The target is a winged helix-turn-helix DNA-binding protein from Prolixibacteraceae: MARIKDKTEKKIVQFLDENGPSFLGEVVKELKLSYSKGLEHVTQLLSKGIIKHSDPPLQYELNSEQK

The starting antibody Fv (chains numbered sequentially, H: for heavy, L: for light, target residues unprefixed): VH: QVQLVQSGAEVKKPGASVKVSCKGSGYNIGKYSHHWVRQAPGQRLEWIGEIFPILGYIKYNQKFKGRVTLTVDISASTAYMELSSLRSEDTAVYYCARAIETADIPNALDIWGQGTLVTVSS VL: DVVMTQSPLSLPVTPGEPASISCRSSQSLVTRLGNIFLNWYLQKPGQSPQLLIYGASNRASGVPDRFSGSGSGTDFTLKISRVEAEDVGVYYCMQSLQSPFTFGQGTKVEIK

Modelled complex:
């Protein structure tokens, strides 16, 4: 959380915290993002280790193993 | 404008490998999940796997794990499926397909290649 | 794996008449957010499959409004209000919620 400065990325993290594992399409629908913007932000959160893929493969969830 | 064009038909002997190419145009192939599906004669469609290049994600149907490799060359806008240790049961039409860009269903397949017949015979 | 079961498997129709195809899944295809991961494809003779319906009820771009989809949970229906000659082919339902993605057996629609 402290490593997230982007307002949209904070909203994505809050959404996943509240709803659990979710598809990119569900994230962008609820946050009213374009697919391209959602993909951009999810890619950043993945690279920072803040979120990870879950099963099924295109769902995302918070990475509780972040140290 | 958006399309997927696959490589031509292949005839292979048992034990060989085949690599099917799937060239995408009109969009950035790296920003979409691409799936491979096959259809043996008289059989239902069967999902092989998917690859999402910029997410670094690949998933295989466990039925094919160990024999199939999916790759994408983003600079060439081309996806590849390689299937090894071919058997006669692998005779099928192989399709590549792009997942739809929607807020609702990321895994619906909205653009399909024309298919590639792979025949495995002794 | 999620098992997808279609009925009927063969559907001869008279042009201008309605047609209805059933698809049943072995598990619910609805997420906790209410999204439905059931899709319909048409494979016309000699062609690759084409997307007709996604999310159980949404027509893909360019699909005529005589095609409609409905259902939730494990029971889904594709309807053609007035069958045309160009509608012949094999219709497949597919679930895209759980890996491996799985298809129904197909329903062959043909003019009698």
């Amino acid at each position: 959380m402290a490593r997230i400065k982007d307002k949209t990325e904070k909203k994505i993290v809050q959404f996943l915290d509240e709803n659990g594992p979710s598809f990119l399409g569900e994230v962008v629908k609820e946050l009213k993002l374009s697919y391209s913007k959602g993909l951009e932000h999810v890619t950043q959160l993945l690279s920072k280790g803040i979120i990870k893929h879950s099963d099924p493969p295109l769902q995302y969830e918070l990475n509780s193993e972040q140290k | 404008q958006v399309q997927l064009v696959q490589s031509g038909a292949e005839v292979k002997k048992p034990g060989a490998s085949v690599k099917v190419s799937c060239k995408g145009s009109g969009y950035n192939i790296g920003k979409y999940s691409h799936h491979w599906v096959r259809q043996a004669p008289g059989q239902r469609l069967e999902w092989i796997g998917e690859i999402f290049p910029i997410l670094g994600y690949i998933k295989y149907n466990q039925k094919f794990k160990g024999r199939v490799t999916l790759t994408v060359d983003i600079s060439a806008s081309t996806a590849y499926m390689e299937l090894s240790s071919l058997r006669s049961e692998d005779t099928a039409v192989y399709y590549c397909a792009r997942a739809i860009e929607t807020a609702d269903i990321p895994n619906a397949l909205d653009i399909w290649g024309q298919g590639t017949l792979v025949t495995v015979s002794s | 794996d999620v098992v997808m079961t279609q009925s009927p498997l063969s559907l001869p129709v008279t042009p201008g008449e309605p047609a209805s195809i059933s698809c049943r899944s072995s598990q619910s295809l609805v997420t906790r957010l209410g999204n439905i991961f059931l899709n319909w494809y048409l494979q016309k003779p000699g062609q690759s499959p084409q997307l007709l319906i996604y999310g159980a009820s949404n027509r893909a771009s360019g699909v005529p409004d005589r095609f409609s989809g409905s259902g939730s949970g494990t029971d889904f229906t594709l309807k053609i209000s007035r069958v045309e000659a160009e509608d012949v082919g094999v219709y497949y339902c597919m679930q895209s919620l759980q890996s491996p993605f799985t298809f129904g057996q197909g329903t062959k629609v043909e003019i009698k």

All structures and binding outcomes here are computed predictions, not measurements.

Problem: Were the binder to carry H:/L: sequences changed only by L:threonine 31 to serine and L:phenylalanine 37 to tyrosine, how would it fare?

Solution: It is predicted to match the starting design, which remains the incumbent. Both swaps are conservative: serine keeps threonine's hydrogen bond to Glu26, and the new ring still rests against Phe23.

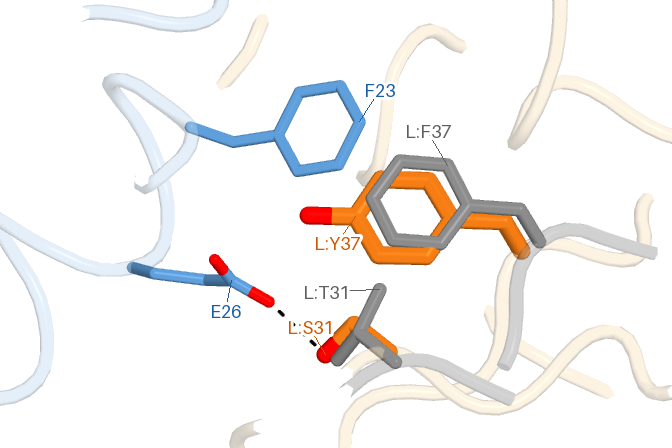
L:threonine 31 to serine and L:phenylalanine 37 to tyrosine, with old side chains gray, new ones orange, and target Phe23 and Glu26 blue. Here and below, any dashes link polar atoms that lie close in one sampled model; the discussion ignores those that don't recur across predictions.

Problem: Do H:leucine 55 to lysine and L:phenylalanine 37 to tyrosine improve binding over the incumbent?

Solution: No, predicted binding declines, and the variant cannot be placed reliably. The tyrosine was just tolerated, so suspicion falls on lysine, which brings charge where leucine lay against Leu39 and His53.

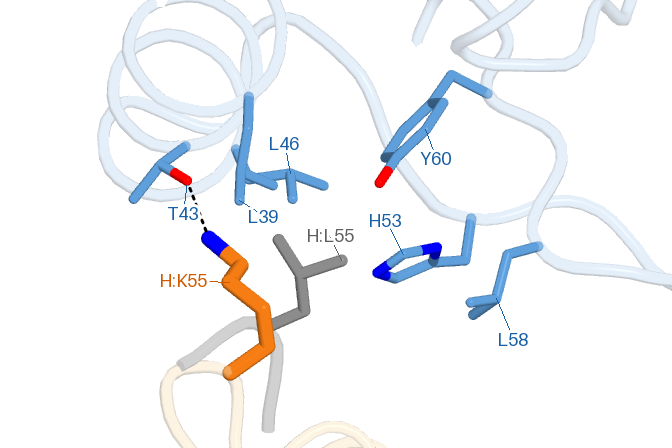
H:leucine 55 to lysine, near Leu39 and His53.

Problem: Could H:threonine 102 to serine and L:threonine 31 to arginine boost binding?

Solution: No, predicted binding stays level, and neither swap is kept. L:Arg31 forms a salt bridge with Glu26, touches Phe23, and hydrogen-bonds to Gln59 and the Pro21 backbone. Losing the bond from L:Asn35 to Lys29 may offset this. H:Ser102 remains peripheral.

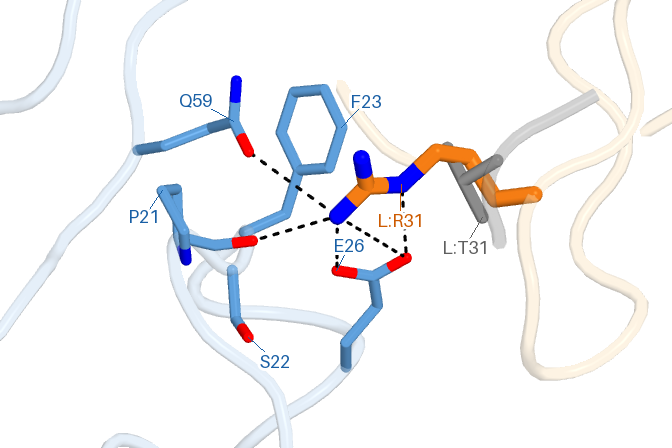
L:threonine 31 to arginine, near Pro21, Phe23 and Glu26.

Problem: Is the variant with H:tyrosine 57 to arginine and L:phenylalanine 37 to tyrosine likely to gain or lose affinity?

Solution: It is expected to gain affinity, and becomes the incumbent. In CDR-H2, arginine keeps tyrosine's contact with His53, reaches Leu58 and hydrogen-bonds to Tyr60. L:Tyr37 still meets Phe23. Arginine's reach plausibly helps, though neither swap is tested alone.

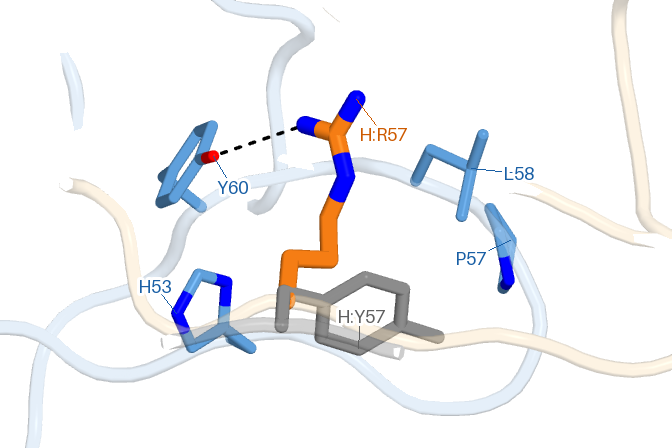
H:tyrosine 57 to arginine, near His53, Leu58 and Tyr60.

Problem: Is the variant with H:leucine 55 to valine and L:threonine 31 to arginine predicted to be the better binder?

Solution: Yes, it is predicted better, and both swaps carry forward. The shorter valine trades Leu39 for Leu46 and nestles against His53. L:Arg31 replaces a hydrogen bond to Glu26 with a salt bridge and bonds to the Pro21 backbone. This arginine earlier featured in a tie, so valine or the changed background may matter.

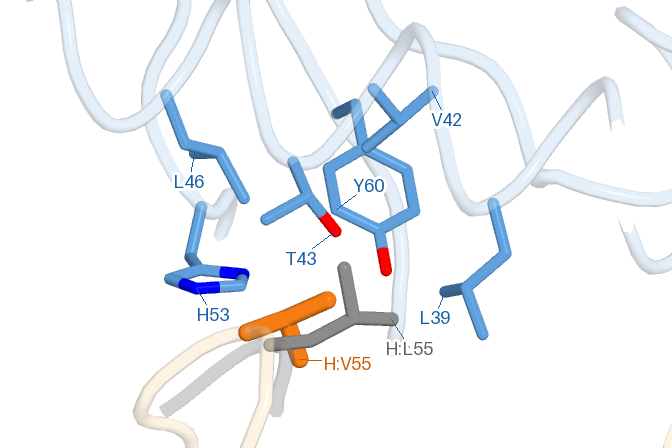
H:leucine 55 to valine, near Leu39, Leu46 and His53.

Problem: Were the binder to carry H:glycine 56 to arginine and H:asparagine 107 to proline, how would it fare?

Solution: It is predicted to beat the incumbent, and replaces it. Asparagine only grazed Phe23, whereas proline sits against Phe23 and Leu58. Its nonpolar ring may suit that patch and stiffen CDR-H3. H:Glu101 also gains a hydrogen bond to Tyr35, while H:Arg56, like glycine, hardly reaches His53.

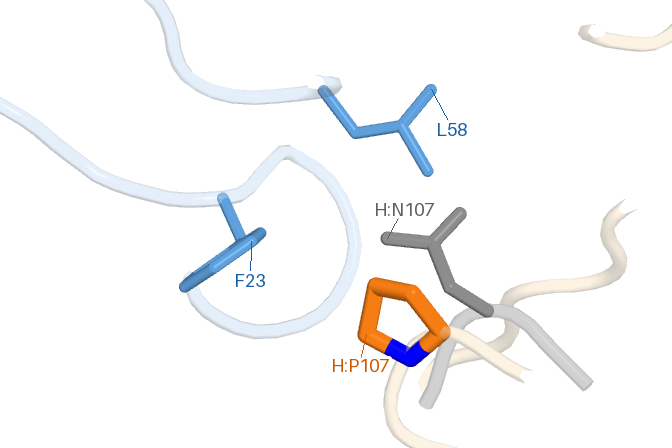
H:asparagine 107 to proline, near Phe23 and Leu58.

Problem: Do H:serine 33 to glycine and L:leucine 97 to threonine improve binding?

Solution: No, predicted binding declines sharply. Leucine in CDR-L3 lay against Phe23, which the smaller, more polar threonine merely brushes. Glycine gives up serine's faint touch on Leu58 and may loosen CDR-H1. Lost hydrophobic packing is a plausible cause.

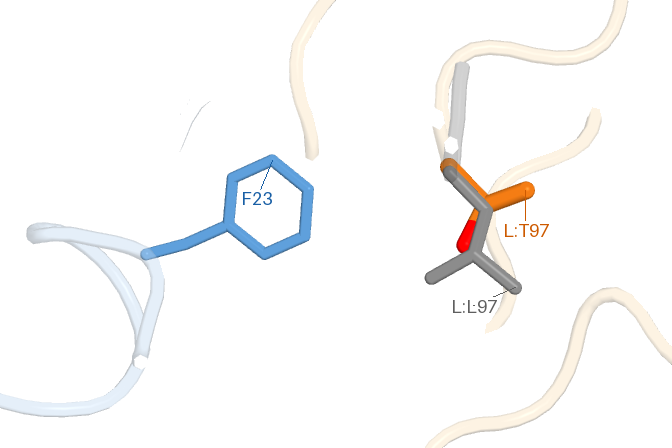
L:leucine 97 to threonine, near Phe23.

Problem: Could H:threonine 102 to serine and L:leucine 33 to tyrosine boost binding?

Solution: Yes, predicted binding rises, and both swaps are kept. Leucine met only Glu26; tyrosine extends along that helix to Lys29 and Glu30, hydrogen-bonding to the latter. A polar-tipped ring seems suited to this charged surface. H:Ser102 stays marginal, but new salt bridges join H:Asp104 to Lys29 and L:Arg32 to Glu26.

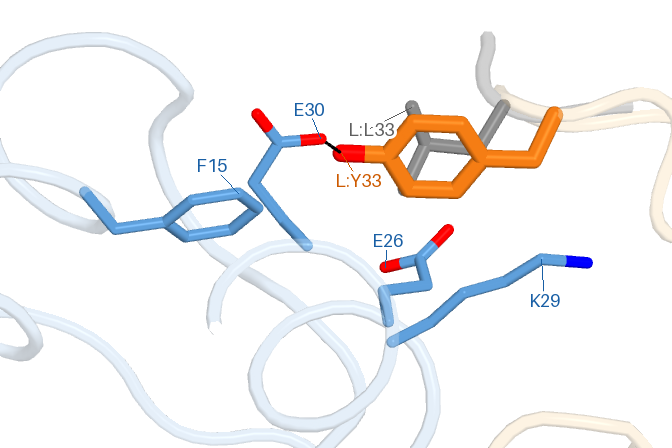
L:leucine 33 to tyrosine, near Glu26, Lys29 and Glu30.

Problem: Is the variant with H:glutamate 50 to tryptophan and H:arginine 57 to valine likely to gain or lose affinity?

Solution: It is expected to lose much affinity. Valine still touches His53 but cannot make the hydrogen bonds arginine now gives the Ser54 and Asp55 backbone. Tryptophan adds contact with Leu58, yet may crowd its neighbors: H:Trp47 leaves Pro57 and H:Pro107 leaves Leu58.

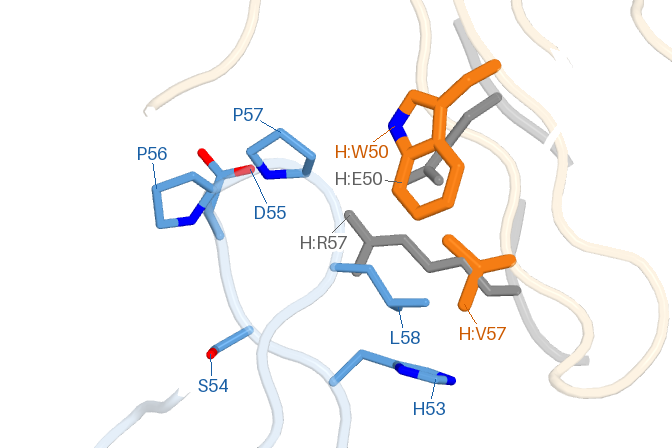
H:glutamate 50 to tryptophan and H:arginine 57 to valine, beside His53 through Leu58.

Problem: Is the variant with H:alanine 103 to serine and L:glutamine 98 to tyrosine predicted to be the better binder?

Solution: No, it is predicted comparable, so the incumbent stays. Serine is nearly as small as alanine and keeps its place against Lys29. L:Tyr98, like the glutamine, only skims Pro56.

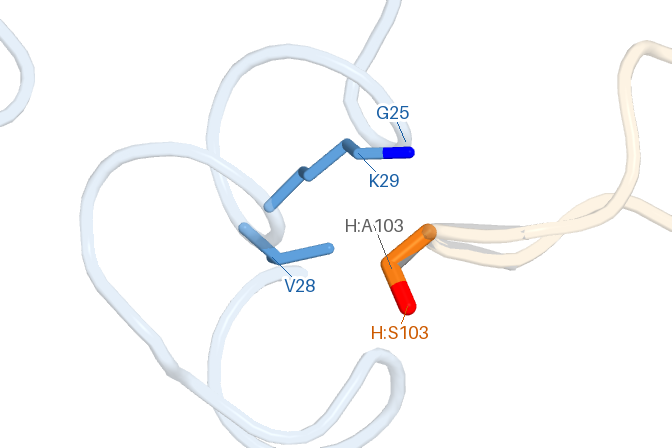
H:alanine 103 to serine, near Gly25, Val28 and Lys29.

Problem: Were the binder to carry H:serine 33 to lysine and H:glutamate 101 to methionine, how would it fare?

Solution: It is predicted to fare far worse, with no dependable binding geometry. Methionine cannot reproduce glutamate's hydrogen bonds to Tyr35 and the Gly25 backbone, and lysine puts bulk and charge near Leu58. Either could be responsible.

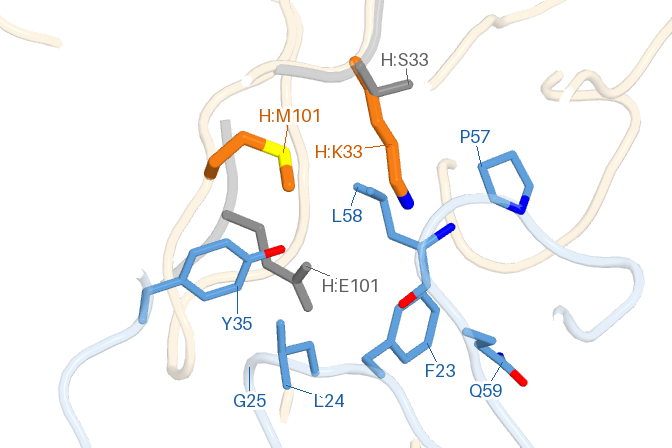
H:serine 33 to lysine and H:glutamate 101 to methionine, overlaid on the incumbent's pose near Gly25, Tyr35 and Leu58.

Problem: Do H:lysine 59 to asparagine and L:arginine 31 to serine improve binding?

Solution: No, predicted binding falls steeply. H:Asn59 touches Pro57 instead of pairing with Asp55. L:Ser31 manages a hydrogen bond to Glu26 but loses Pro21 and Phe23. Each swap removes a salt bridge, suggesting that these acidic sites favor positive partners.

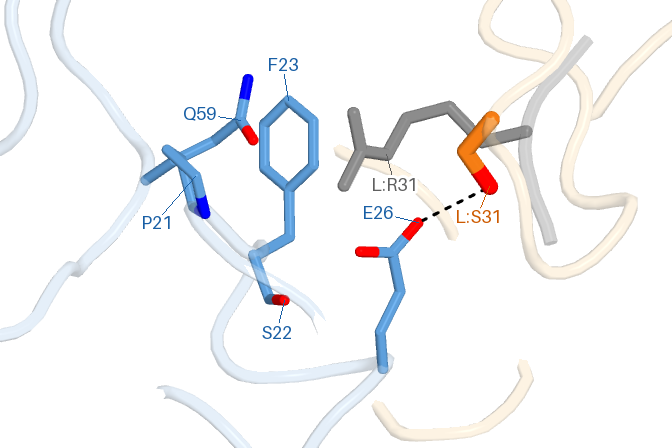
L:arginine 31 to serine, near Pro21, Phe23 and Glu26.

Problem: Could H:isoleucine 54 to histidine and H:alanine 103 to tyrosine boost binding?

Solution: No, they are predicted to reduce it greatly, leaving the binder's placement uncertain. Polar histidine may suit Leu39 less than isoleucine did, and tyrosine may not fit where alanine met Lys29.

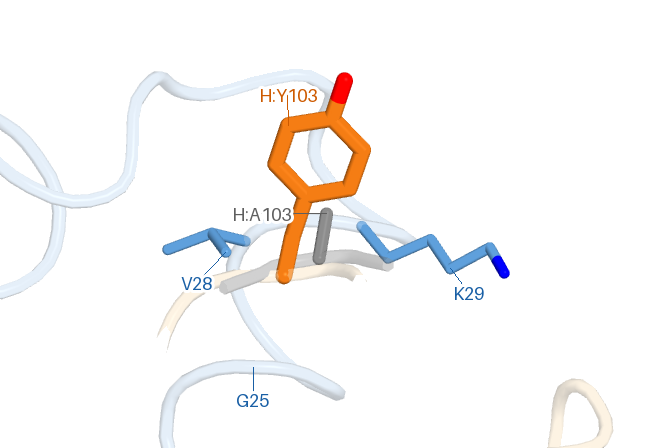
H:alanine 103 to tyrosine, near Gly25, Val28 and Lys29.

Problem: Is the variant with L:arginine 31 to serine and L:isoleucine 36 to leucine likely to gain or lose affinity?

Solution: A large loss is expected. Serine again forfeits the Glu26 salt bridge and the contacts with Pro21 and Phe23. Neither L:Ile36 nor L:Leu36 steadily touches the target, so the missing arginine is the likelier cause, although a change in loop shape remains possible.

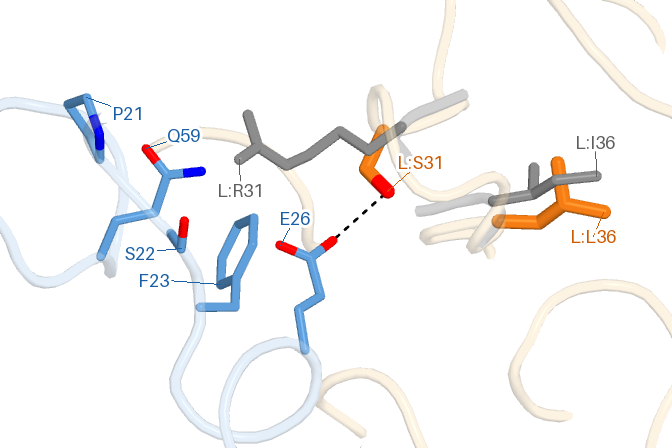
L:arginine 31 to serine and L:isoleucine 36 to leucine, with Pro21, Phe23 and Glu26.

Problem: Is the variant with H:valine 55 to asparagine and L:tyrosine 33 to phenylalanine predicted to be the better binder?

Solution: No, it is predicted far worse. Phenylalanine lacks the hydroxyl and loses Glu30, though it reaches Phe15. Asparagine keeps valine's contacts and adds a hydrogen bond to Tyr60, so its contacts do not explain the drop; burying its polar amide may be costly.

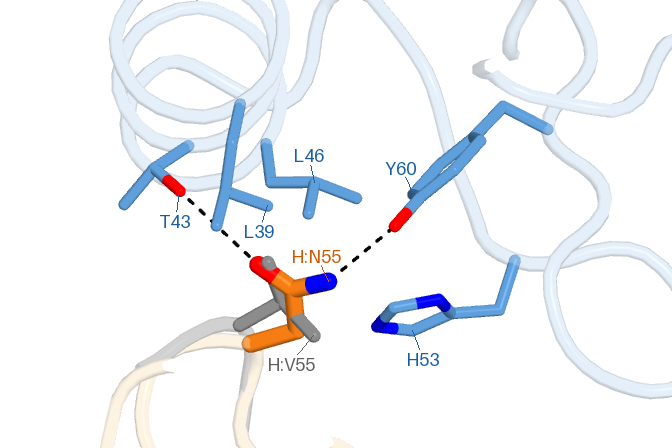
H:valine 55 to asparagine, near Leu46, His53 and Tyr60.

Problem: Were the binder to carry H:lysine 59 to arginine and L:serine 99 to arginine, how would it fare?

Solution: It is predicted to fare far worse, and no reliable complex emerges. Lysine formed a salt bridge with Asp55, and serine lay against the same residue. Two bulky arginines may crowd and repel each other there.

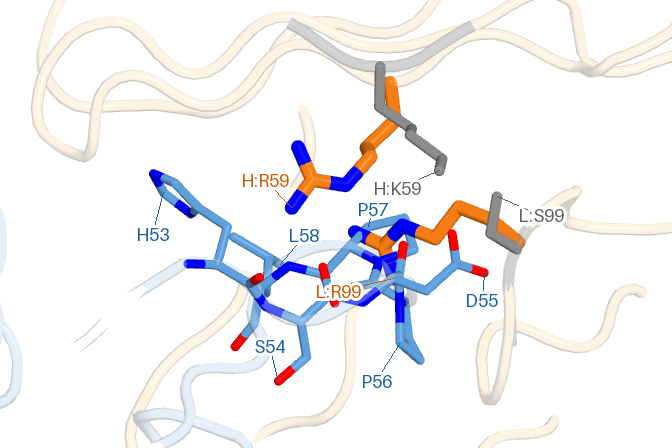
H:lysine 59 to arginine and L:serine 99 to arginine, overlaid on the incumbent's pose near Asp55, Pro56 and Pro57.

The best design, predicted to bind far better than the start, carries H:Val55, H:Arg56, H:Arg57, H:Ser102, H:Pro107, L:Arg31, L:Tyr33 and L:Tyr37: VH: QVQLVQSGAEVKKPGASVKVSCKGSGYNIGKYSHHWVRQAPGQRLEWIGEIFPIVRRIKYNQKFKGRVTLTVDISASTAYMELSSLRSEDTAVYYCARAIESADIPPALDIWGQGTLVTVSS VL: DVVMTQSPLSLPVTPGEPASISCRSSQSLVRRYGNIYLNWYLQKPGQSPQLLIYGASNRASGVPDRFSGSGSGTDFTLKISRVEAEDVGVYYCMQSLQSPFTFGQGTKVEIK

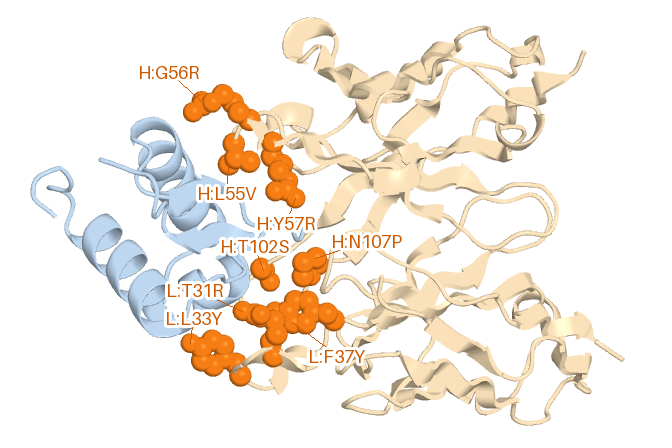
The final complex, with the target pale blue, the binder pale orange and the changed side chains as orange spheres.

Because swaps come in pairs, single-position preferences are inferences. At the helix bearing Glu26, Lys29 and Glu30, the predictions favor complementary charges and hydrogen bonds from L:Arg31, L:Arg32, L:Tyr33 and H:Asp104, with H:Glu101 engaging Gly25 and Tyr35. Around Asp55, they favor the long, basic H:Arg57 and H:Lys59. Elsewhere they favor hydrophobic packing: H:Pro107, L:Leu97 and the L:Tyr37 ring on Phe23, H:Phe52 and H:Ile54 on Leu39, and H:Val55 on Leu46.

They disfavor variants that strip away those salt bridges and hydrogen bonds, put polar side chains in place of H:Ile54, H:Val55 or L:Leu97, or add bulk at H:Ser33, H:Glu50, H:Ala103 or L:Ser99.